Target, a flavodoxin-like fold domain-containing protein from Bacillota: MKLLFVNACIRDEKSRTYELCKDFLEKFKKAKQGEFWEIEELKLDELNIEPHSKTSLANRDKMISAGNFDDEEFTFAKQFIEADMVLVGAPYWDLSFPAKLKIYLERCSVTGLTFIYTPEGIPKGQCKAEKLIYLTTSGSAIADFNLGYEYVKSLCCNLFGLKKTYFAAAEELDIIGKDVKKIMDDTKDKITDIVRAL

Starting design, an 83-residue minibinder: SHMSPSEQRRDQLERAEAVRDELAEVMAANEGRLDRRNRNFIEAIQEHLEAAREAVKTNLERAEGLVRQAEQYLLILQRRLAQ

Predicted complex (target, then binder):
């Protein structure tokens, strides 16, 4: 079985979001040690991917129309459809997530791979995964503006066909007077609860 | 176009039947190997063919689009099963 770790944490070892992801992965491995799970980490910062252009879309659409998904264009969509579970680690930036995650998700959103359509034009998800875990950290309170998570949740559940998402955030890490260690530890306790529910 | 509306309807129905017959052969040849994703493609192909047979009565452009989509999904299914 495969866990796909979509790592949108730009600062790697200095990323607090990445710290939460490592905590999740350690607990996940321990909880699943009676099963064979491969963890496939995709570091988005290391990818040479760009937003679609007029030309890149035209080329992609030709290949889709021919039913031909052999090109490297479809590497990420193929990887995503074969995952049994997905972990997304993305810091809370501008009410959302870092731009490379959006670019990655555009490369994953391929009709004939991650989803297909009914005759009425309603998407049917094609992904094997049923569960997604979204981990984030924010300098301020997220409050009612969790737009990055809500976008990923909606895309994965309504287009790719995943069934459930789990969310944890360590918030207010840059607020003067907040106990950062306690906030991180409390979030890691929530991660333990998430792993028990997987 | 070089075809009359009546000829276009016949062409679309023949294409739809060809897809249906080929799908039946693919399903028979792969019994027991069809995962959830393959079954989703099969259902989508069958739904598109049913909608196309209805659409040829009143909307040839829609019927053509539905048949073309069924053909595309069949091609994708066949390529997956050939791996």
């Amino acid at each position: 079985m495969k866990l796909l770790f979509v790592n949108a944490c730009i600062r790697d070892e200095k990323s607090r979001t990445y710290e939460l992801c490592k905590d999740f992965l350690e607990k996940f491995k321990k909880a699943k040690q009676g099963e064979f799970w491969e963890i496939e980490e995709l570091k988005l910062d290391e990818l040479n991917i760009e937003p679609h252009s007029k030309t890149s879309l035209a080329n992609r659409d030709k290949m889709i129309s021919a039913g031909n998904f052999d090109d490297e264009e479809f590497t990420f969509a193929k990887q995503f459809i074969e995952a049994d579970m997905v972990l997304v680690g993305a810091p809370y930036w501008d009410l959302s997530f870092p731009a490379k995650l959006k670019i990655y998700l555009e490369r994953c959103s391929v009709t004939g791979l991650t989803f297909i359509y009914t005759p009425e034009g309603i998407p049917k998800g094609q992904c094997k995964a049923e569960k997604l875990i979204y981990l984030t950290t924010s300098g301020s309170a997220i409050a009612d503006f969790n737009l990055g998570y809500e976008y990923v949740k909606s895309l994965c559940c309504n287009l790719f066909g995943l069934k459930k998402t789990y969310f944890a955030a360590a918030e207010e890490l840059d607020i003067i007077g907040k106990d950062v260690k306690k906030i991180m530890d409390d979030t890691k306790d929530k991660i333990t609860d998430i792993v028990r529910a997987l | 176009s070089h075809m009359s509306p009546s000829e276009q309807r016949r062409d679309q129905l023949e294409r739809a039947e060809a897809v249906r017959d080929e799908l039946a052969e693919v399903m028979a040849a792969n019994e027991g190997r069809l995962d959830r994703r393959n079954r989703n493609f099969i259902e989508a192909i069958q739904e598109h063919l049913e909608a196309a047979r209805e659409a040829v009565k009143t909307n040839l452009e829609r019927a053509e689009g539905l048949v073309r989509q069924a053909e595309q999904y069949l091609l994708i299914l066949q390529r997956r099963l050939a791996q």

The site on the target comprises a helix-and-loop stretch from I64 to D70, the helical residues I81 and E82, and strands and loops between T111 and K128. The binder faces it with its second and third helices. Every structure and binding outcome described here is computed, not measured.

The first candidate carries Q72F, in binder helix 3, where the glutamine hydrogen-bonds to the backbone of target I64 and rests against S65. The binder bearing Q72F is predicted to outperform the starting design, and it becomes the incumbent. The phenylalanine gives up the hydrogen bond but packs against target I64, S65 and G112. Glycine leaves its backbone open to a flat ring, and covering this surface is probably worth more than the polar contact.

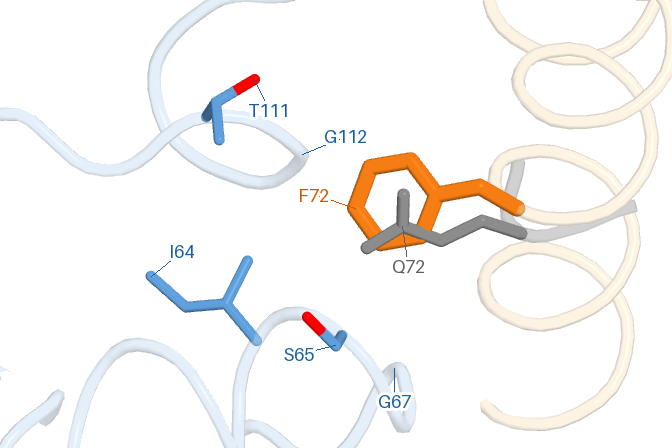
Q72F near target I64, S65 and G112, with the old side chain in gray, the new one in orange and target residues in blue. Throughout, dashed lines are the polar contacts of just the one model drawn; a bond that most other predictions lack is treated as absent in the text.

N59D alters a binder loop residue that has no lasting contact with the target. If it is applied, binding is predicted to stay about flat, so the incumbent stands. The aspartate also lies clear of the target, which presumably explains why the added charge matters little.

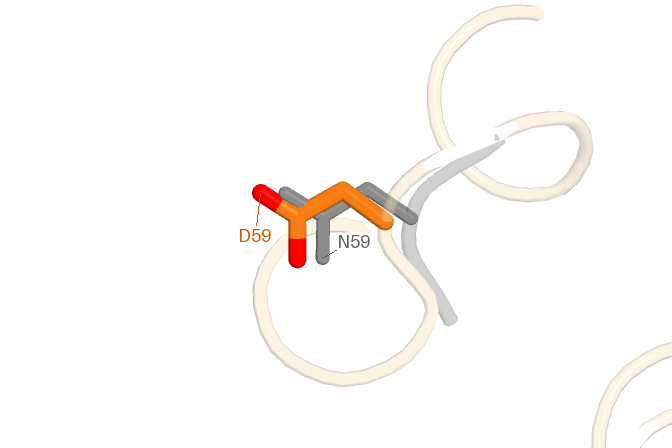
N59D, with no target residue near enough to be drawn.

F41N replaces a ring in binder helix 2 that lies against target I116. Applied to the incumbent, it is predicted to disfavor binding strongly. The asparagine only grazes target I116 and Q126, and is likely too short and polar to cover the isoleucine.

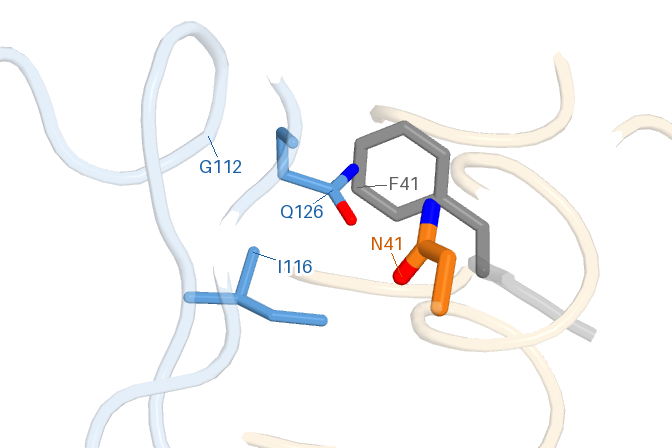
F41N beside target G112, I116 and Q126.

R37Q, also in helix 2, removes an arginine that packs against target I81 and forms a salt bridge with E82. The binder bearing R37Q is predicted to perform like the incumbent, and the edit is not kept. The glutamine hydrogen-bonds to the backbone of target I81 and Q126 and rests on Q126, which may compensate for the lost charge pair.

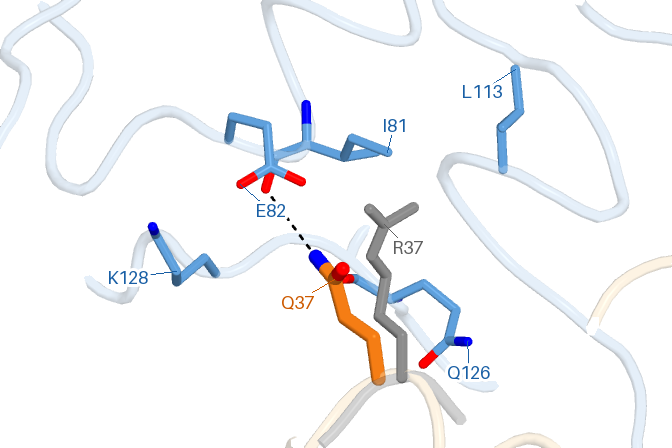
R37Q beside target I81, E82 and Q126.

Y73F deletes the hydroxyl from a helix 3 tyrosine that packs against target I116 and hydrogen-bonds to the backbone of Y117. With this edit, predicted binding falls sharply. The phenylalanine still meets I116, and no other contact changes, so the backbone hydrogen bond appears to be a major part of the tyrosine's contribution.

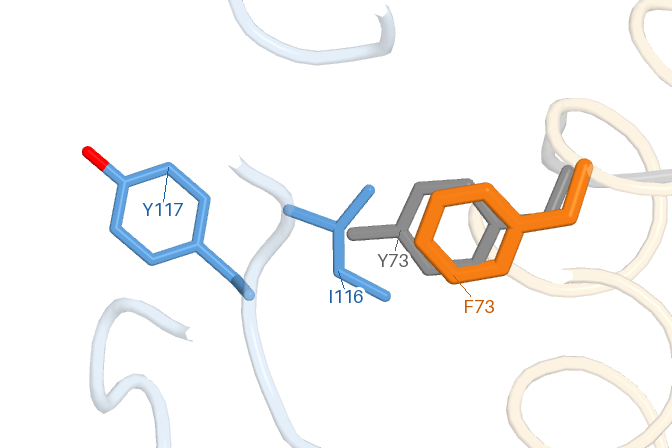
Y73F beside target I116 and Y117.

F41M exchanges the ring on target I116 for a flexible nonpolar chain. Applied to the incumbent, it is predicted to disfavor binding. The methionine packs against target I116 and Q126, and the penalty is smaller than with asparagine. Nonpolar bulk seems to help here, though a rigid ring probably fits better.

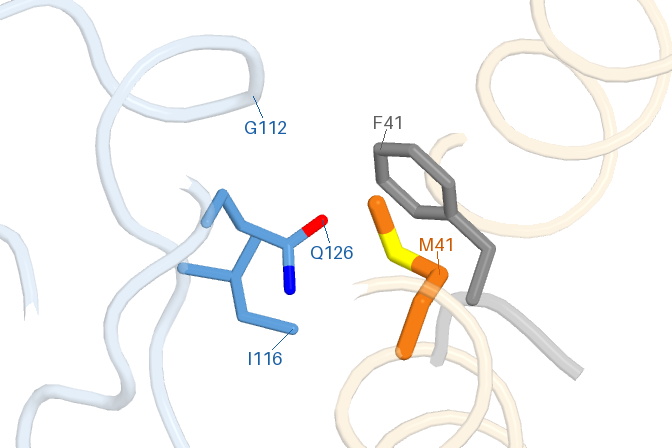
F41M beside target G112, I116 and Q126.

R79P falls late in binder helix 3, where the arginine lies along target G67 and N68. The candidate bearing it is predicted to underperform the incumbent. The proline makes no sustained contact with that loop. It also lacks the amide hydrogen used in helical hydrogen bonding, so local distortion may add to the cost.

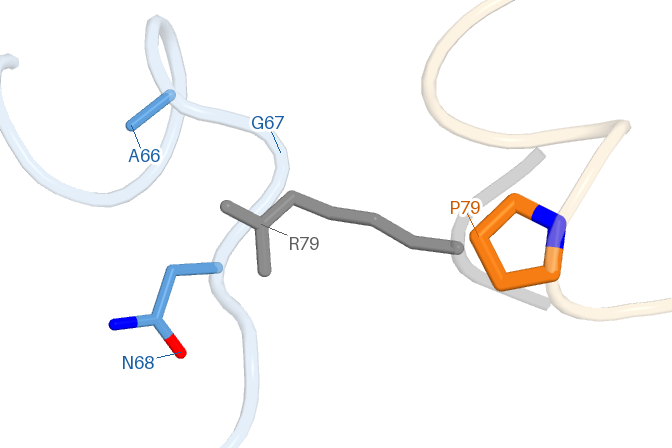
R79P beside target A66, G67 and N68.

F41Y adds a hydroxyl to the ring that rests on target I116. If it is applied, binding is predicted to go up, and this candidate, Q72F/F41Y, becomes the incumbent. The tyrosine packs against target I116 and Q126 and hydrogen-bonds to both Q126 and the backbone of G112. The gain likely comes from keeping the aromatic packing while reaching polar partners beside it.

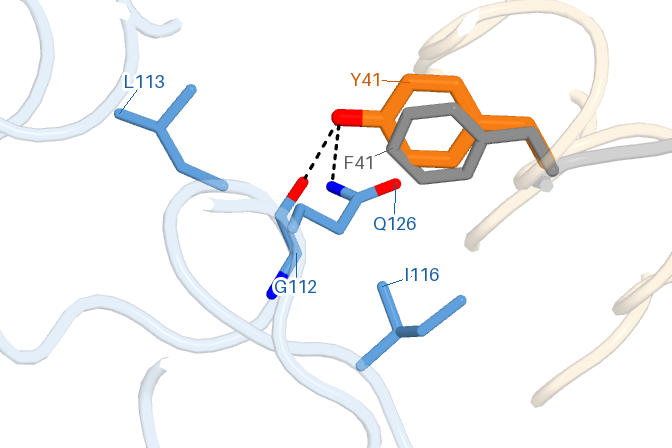
F41Y beside target G112, L113, I116 and Q126.

L66H changes a helix 3 leucine that packs against target P119. Applied to the incumbent, it is predicted to weaken binding. The histidine still touches P119, but its polar ring may suit the nonpolar proline less well. Other contacts also lapse, including those of binder H48 with target T118 and the hydrogen bond of binder Y41 to target Q126.

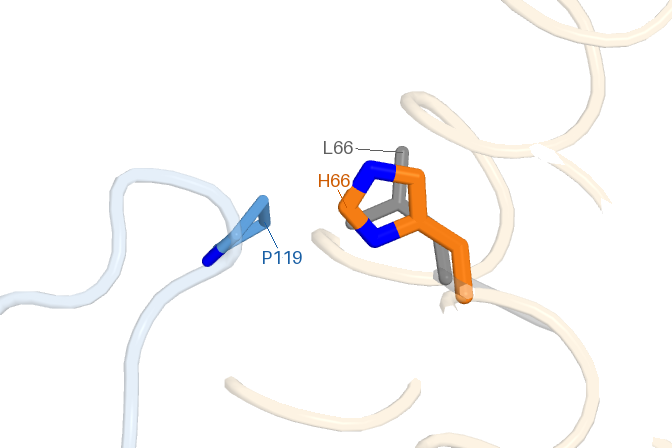
L66H beside target P119.

A44F enlarges a helix 2 alanine that only brushes target I116. The binder bearing A44F is predicted to fall far short of the incumbent. The phenylalanine packs against target I116 and K124, while binder R37 loses its packing on target Q126. The contacts alone do not explain so large a drop; the ring may crowd a spot where the helix needs to sit close.

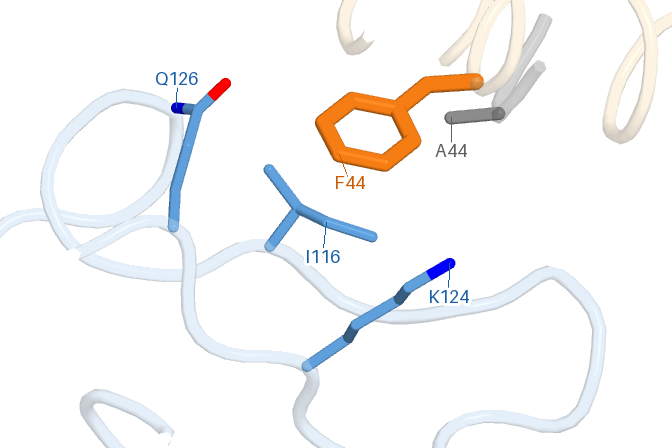
A44F beside target I116, K124 and Q126.

Y41Q replaces the binder tyrosine that packs against target I116 and Q126 and hydrogen-bonds to G112 and Q126. With it, predicted binding goes down steeply. The glutamine makes only glancing contact with I116 and Q126 and keeps neither hydrogen bond. As with asparagine, a polar group without the ring appears insufficient.

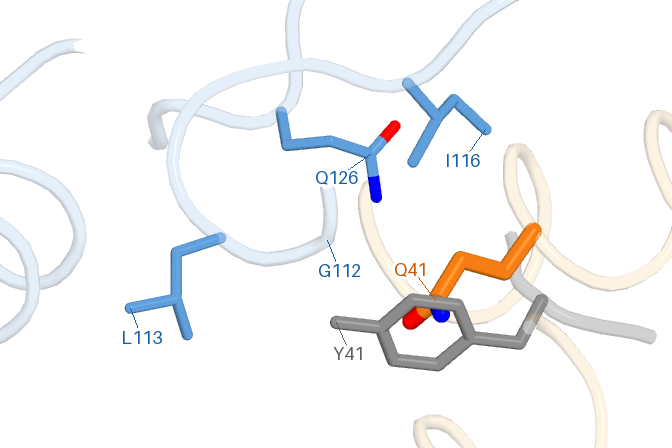
Y41Q beside target G112, I116 and Q126.

Y73I substitutes a branched aliphatic residue for the tyrosine that meets target I116 and the Y117 backbone. Applied to the incumbent, it is predicted to disfavor binding heavily. The isoleucine has no persistent target contact. Taken with Y73F, this suggests that the position needs both the reach of the ring and the hydroxyl at its tip.

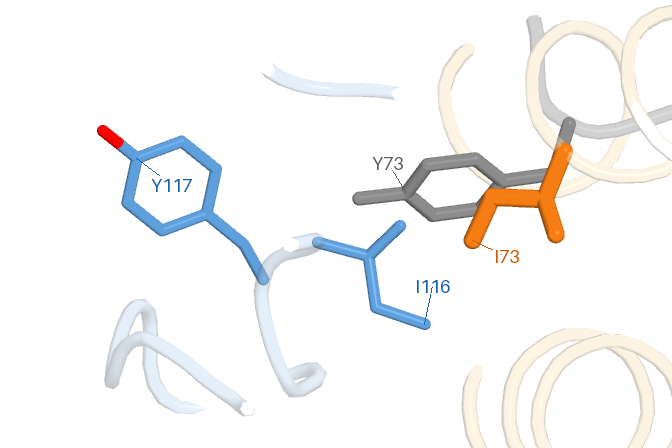
Y73I beside target I116 and Y117.

R37H replaces the binder arginine that now packs against target I81 and Q126 and pairs with E82. This candidate is predicted to underperform the incumbent by a wide margin. The histidine touches target I81 and hydrogen-bonds to E82 and the Q126 backbone. Loss of the salt bridge is an incomplete explanation, since glutamine was tolerated in the earlier incumbent. A stiff ring may fit less well than a long, flexible chain.

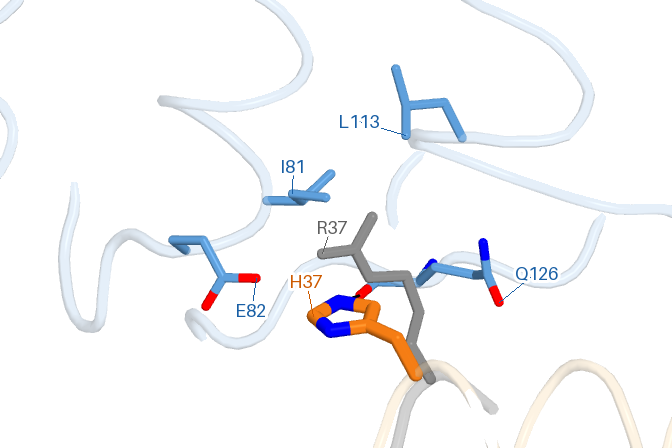
R37H beside target I81, E82 and Q126.

R79M removes the charged tip of an arginine that, in the current incumbent, packs against target G67 and N68, hydrogen-bonds to N68 and the G67 backbone, and forms a salt bridge with D70. If it is applied, binding is expected to go down. The methionine retains only the packing on G67. Since it is compatible with a helix, this result and R79P together point to the arginine's own contacts as useful.

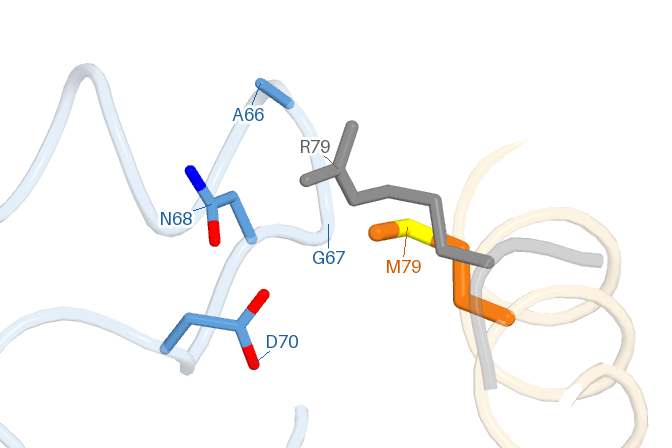
R79M beside target G67, N68 and D70.

L75A shortens a helix 3 leucine lying against target A66 and G67. Applied to the incumbent, it is predicted to be about binding-neutral and is not carried forward. The alanine just skims A66, while binder F72 picks up contact with target S65 and binder I76 with target G67. The leucine's contribution may be small, or these neighbors may make up for it.

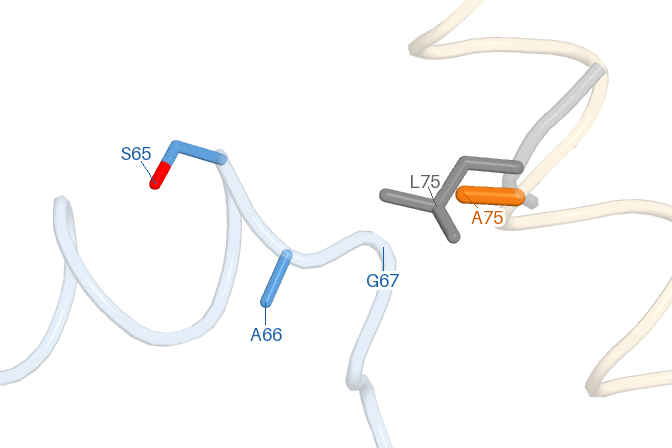
L75A beside target S65, A66 and G67.

H48Y enlarges a helix 2 histidine that packs against target T118 and P119. The binder bearing H48Y is predicted to perform far below the incumbent. The tyrosine keeps that packing and adds hydrogen bonds to the backbone of target Y117 and T118, but binder L66 loses contact with P119 and binder Q83 with target D70. The larger ring may displace its neighbors at a cost the new bonds do not repay.

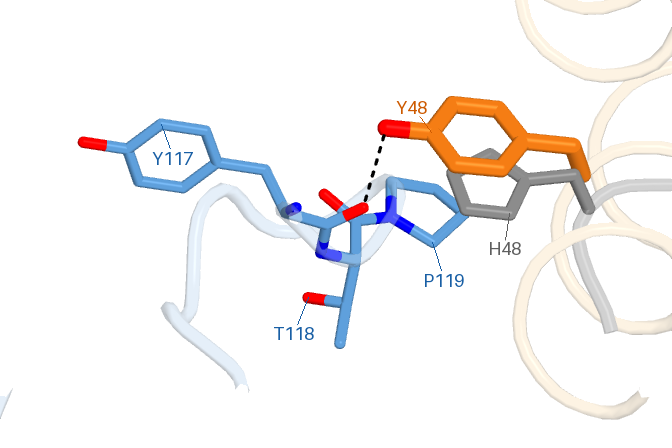
H48Y beside target Y117, T118 and P119.

The best design overall is Q72F/F41Y. It is predicted to bind far better than the starting design, and its interface is modelled with confidence.

Final sequence: SHMSPSEQRRDQLERAEAVRDELAEVMAANEGRLDRRNRNYIEAIQEHLEAAREAVKTNLERAEGLVRQAEFYLLILQRRLAQ

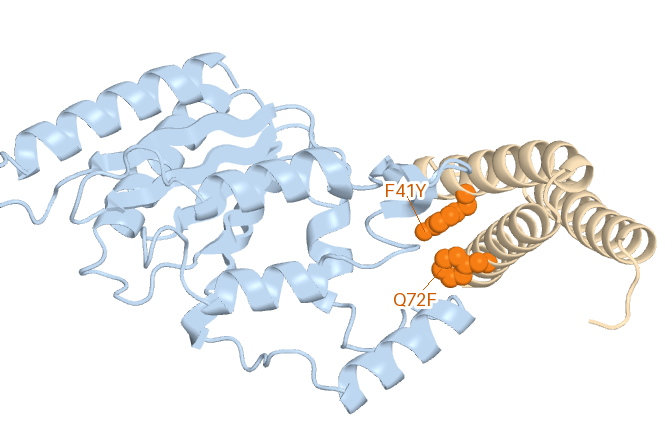
The final complex, with the target in pale blue, the binder in pale orange and the side chains changed by Q72F/F41Y as orange spheres.

Against this target, the predictions favor aromatic side chains that cover nonpolar surface and, around target I116, also reach polar partners. Binder positions 41 and 73 both prefer tyrosine, whose ring packs on I116 while its hydroxyl can bond to the target backbone, at G112 and Y117 respectively. Position 72 prefers phenylalanine to glutamine over target I64 and G112.

Around this core, the predictions favor arginine at binder position 79, facing target G67 to D70, and a long, flexible polar residue at 37, facing target I81, E82 and Q126. Target P119 is better served by the original binder H48 and L66 than by the replacements tried, and alanine is preferred to a bulky ring at binder position 44. Binder positions 59 and 75 tolerate aspartate and alanine, respectively.

The changes to avoid, by these predictions, are loss of the ring at 41, loss of the hydroxyl at 73, histidine at 37 or 66, proline or methionine at 79, and larger aromatics at 44 or 48, where added contacts come with much weaker predicted binding.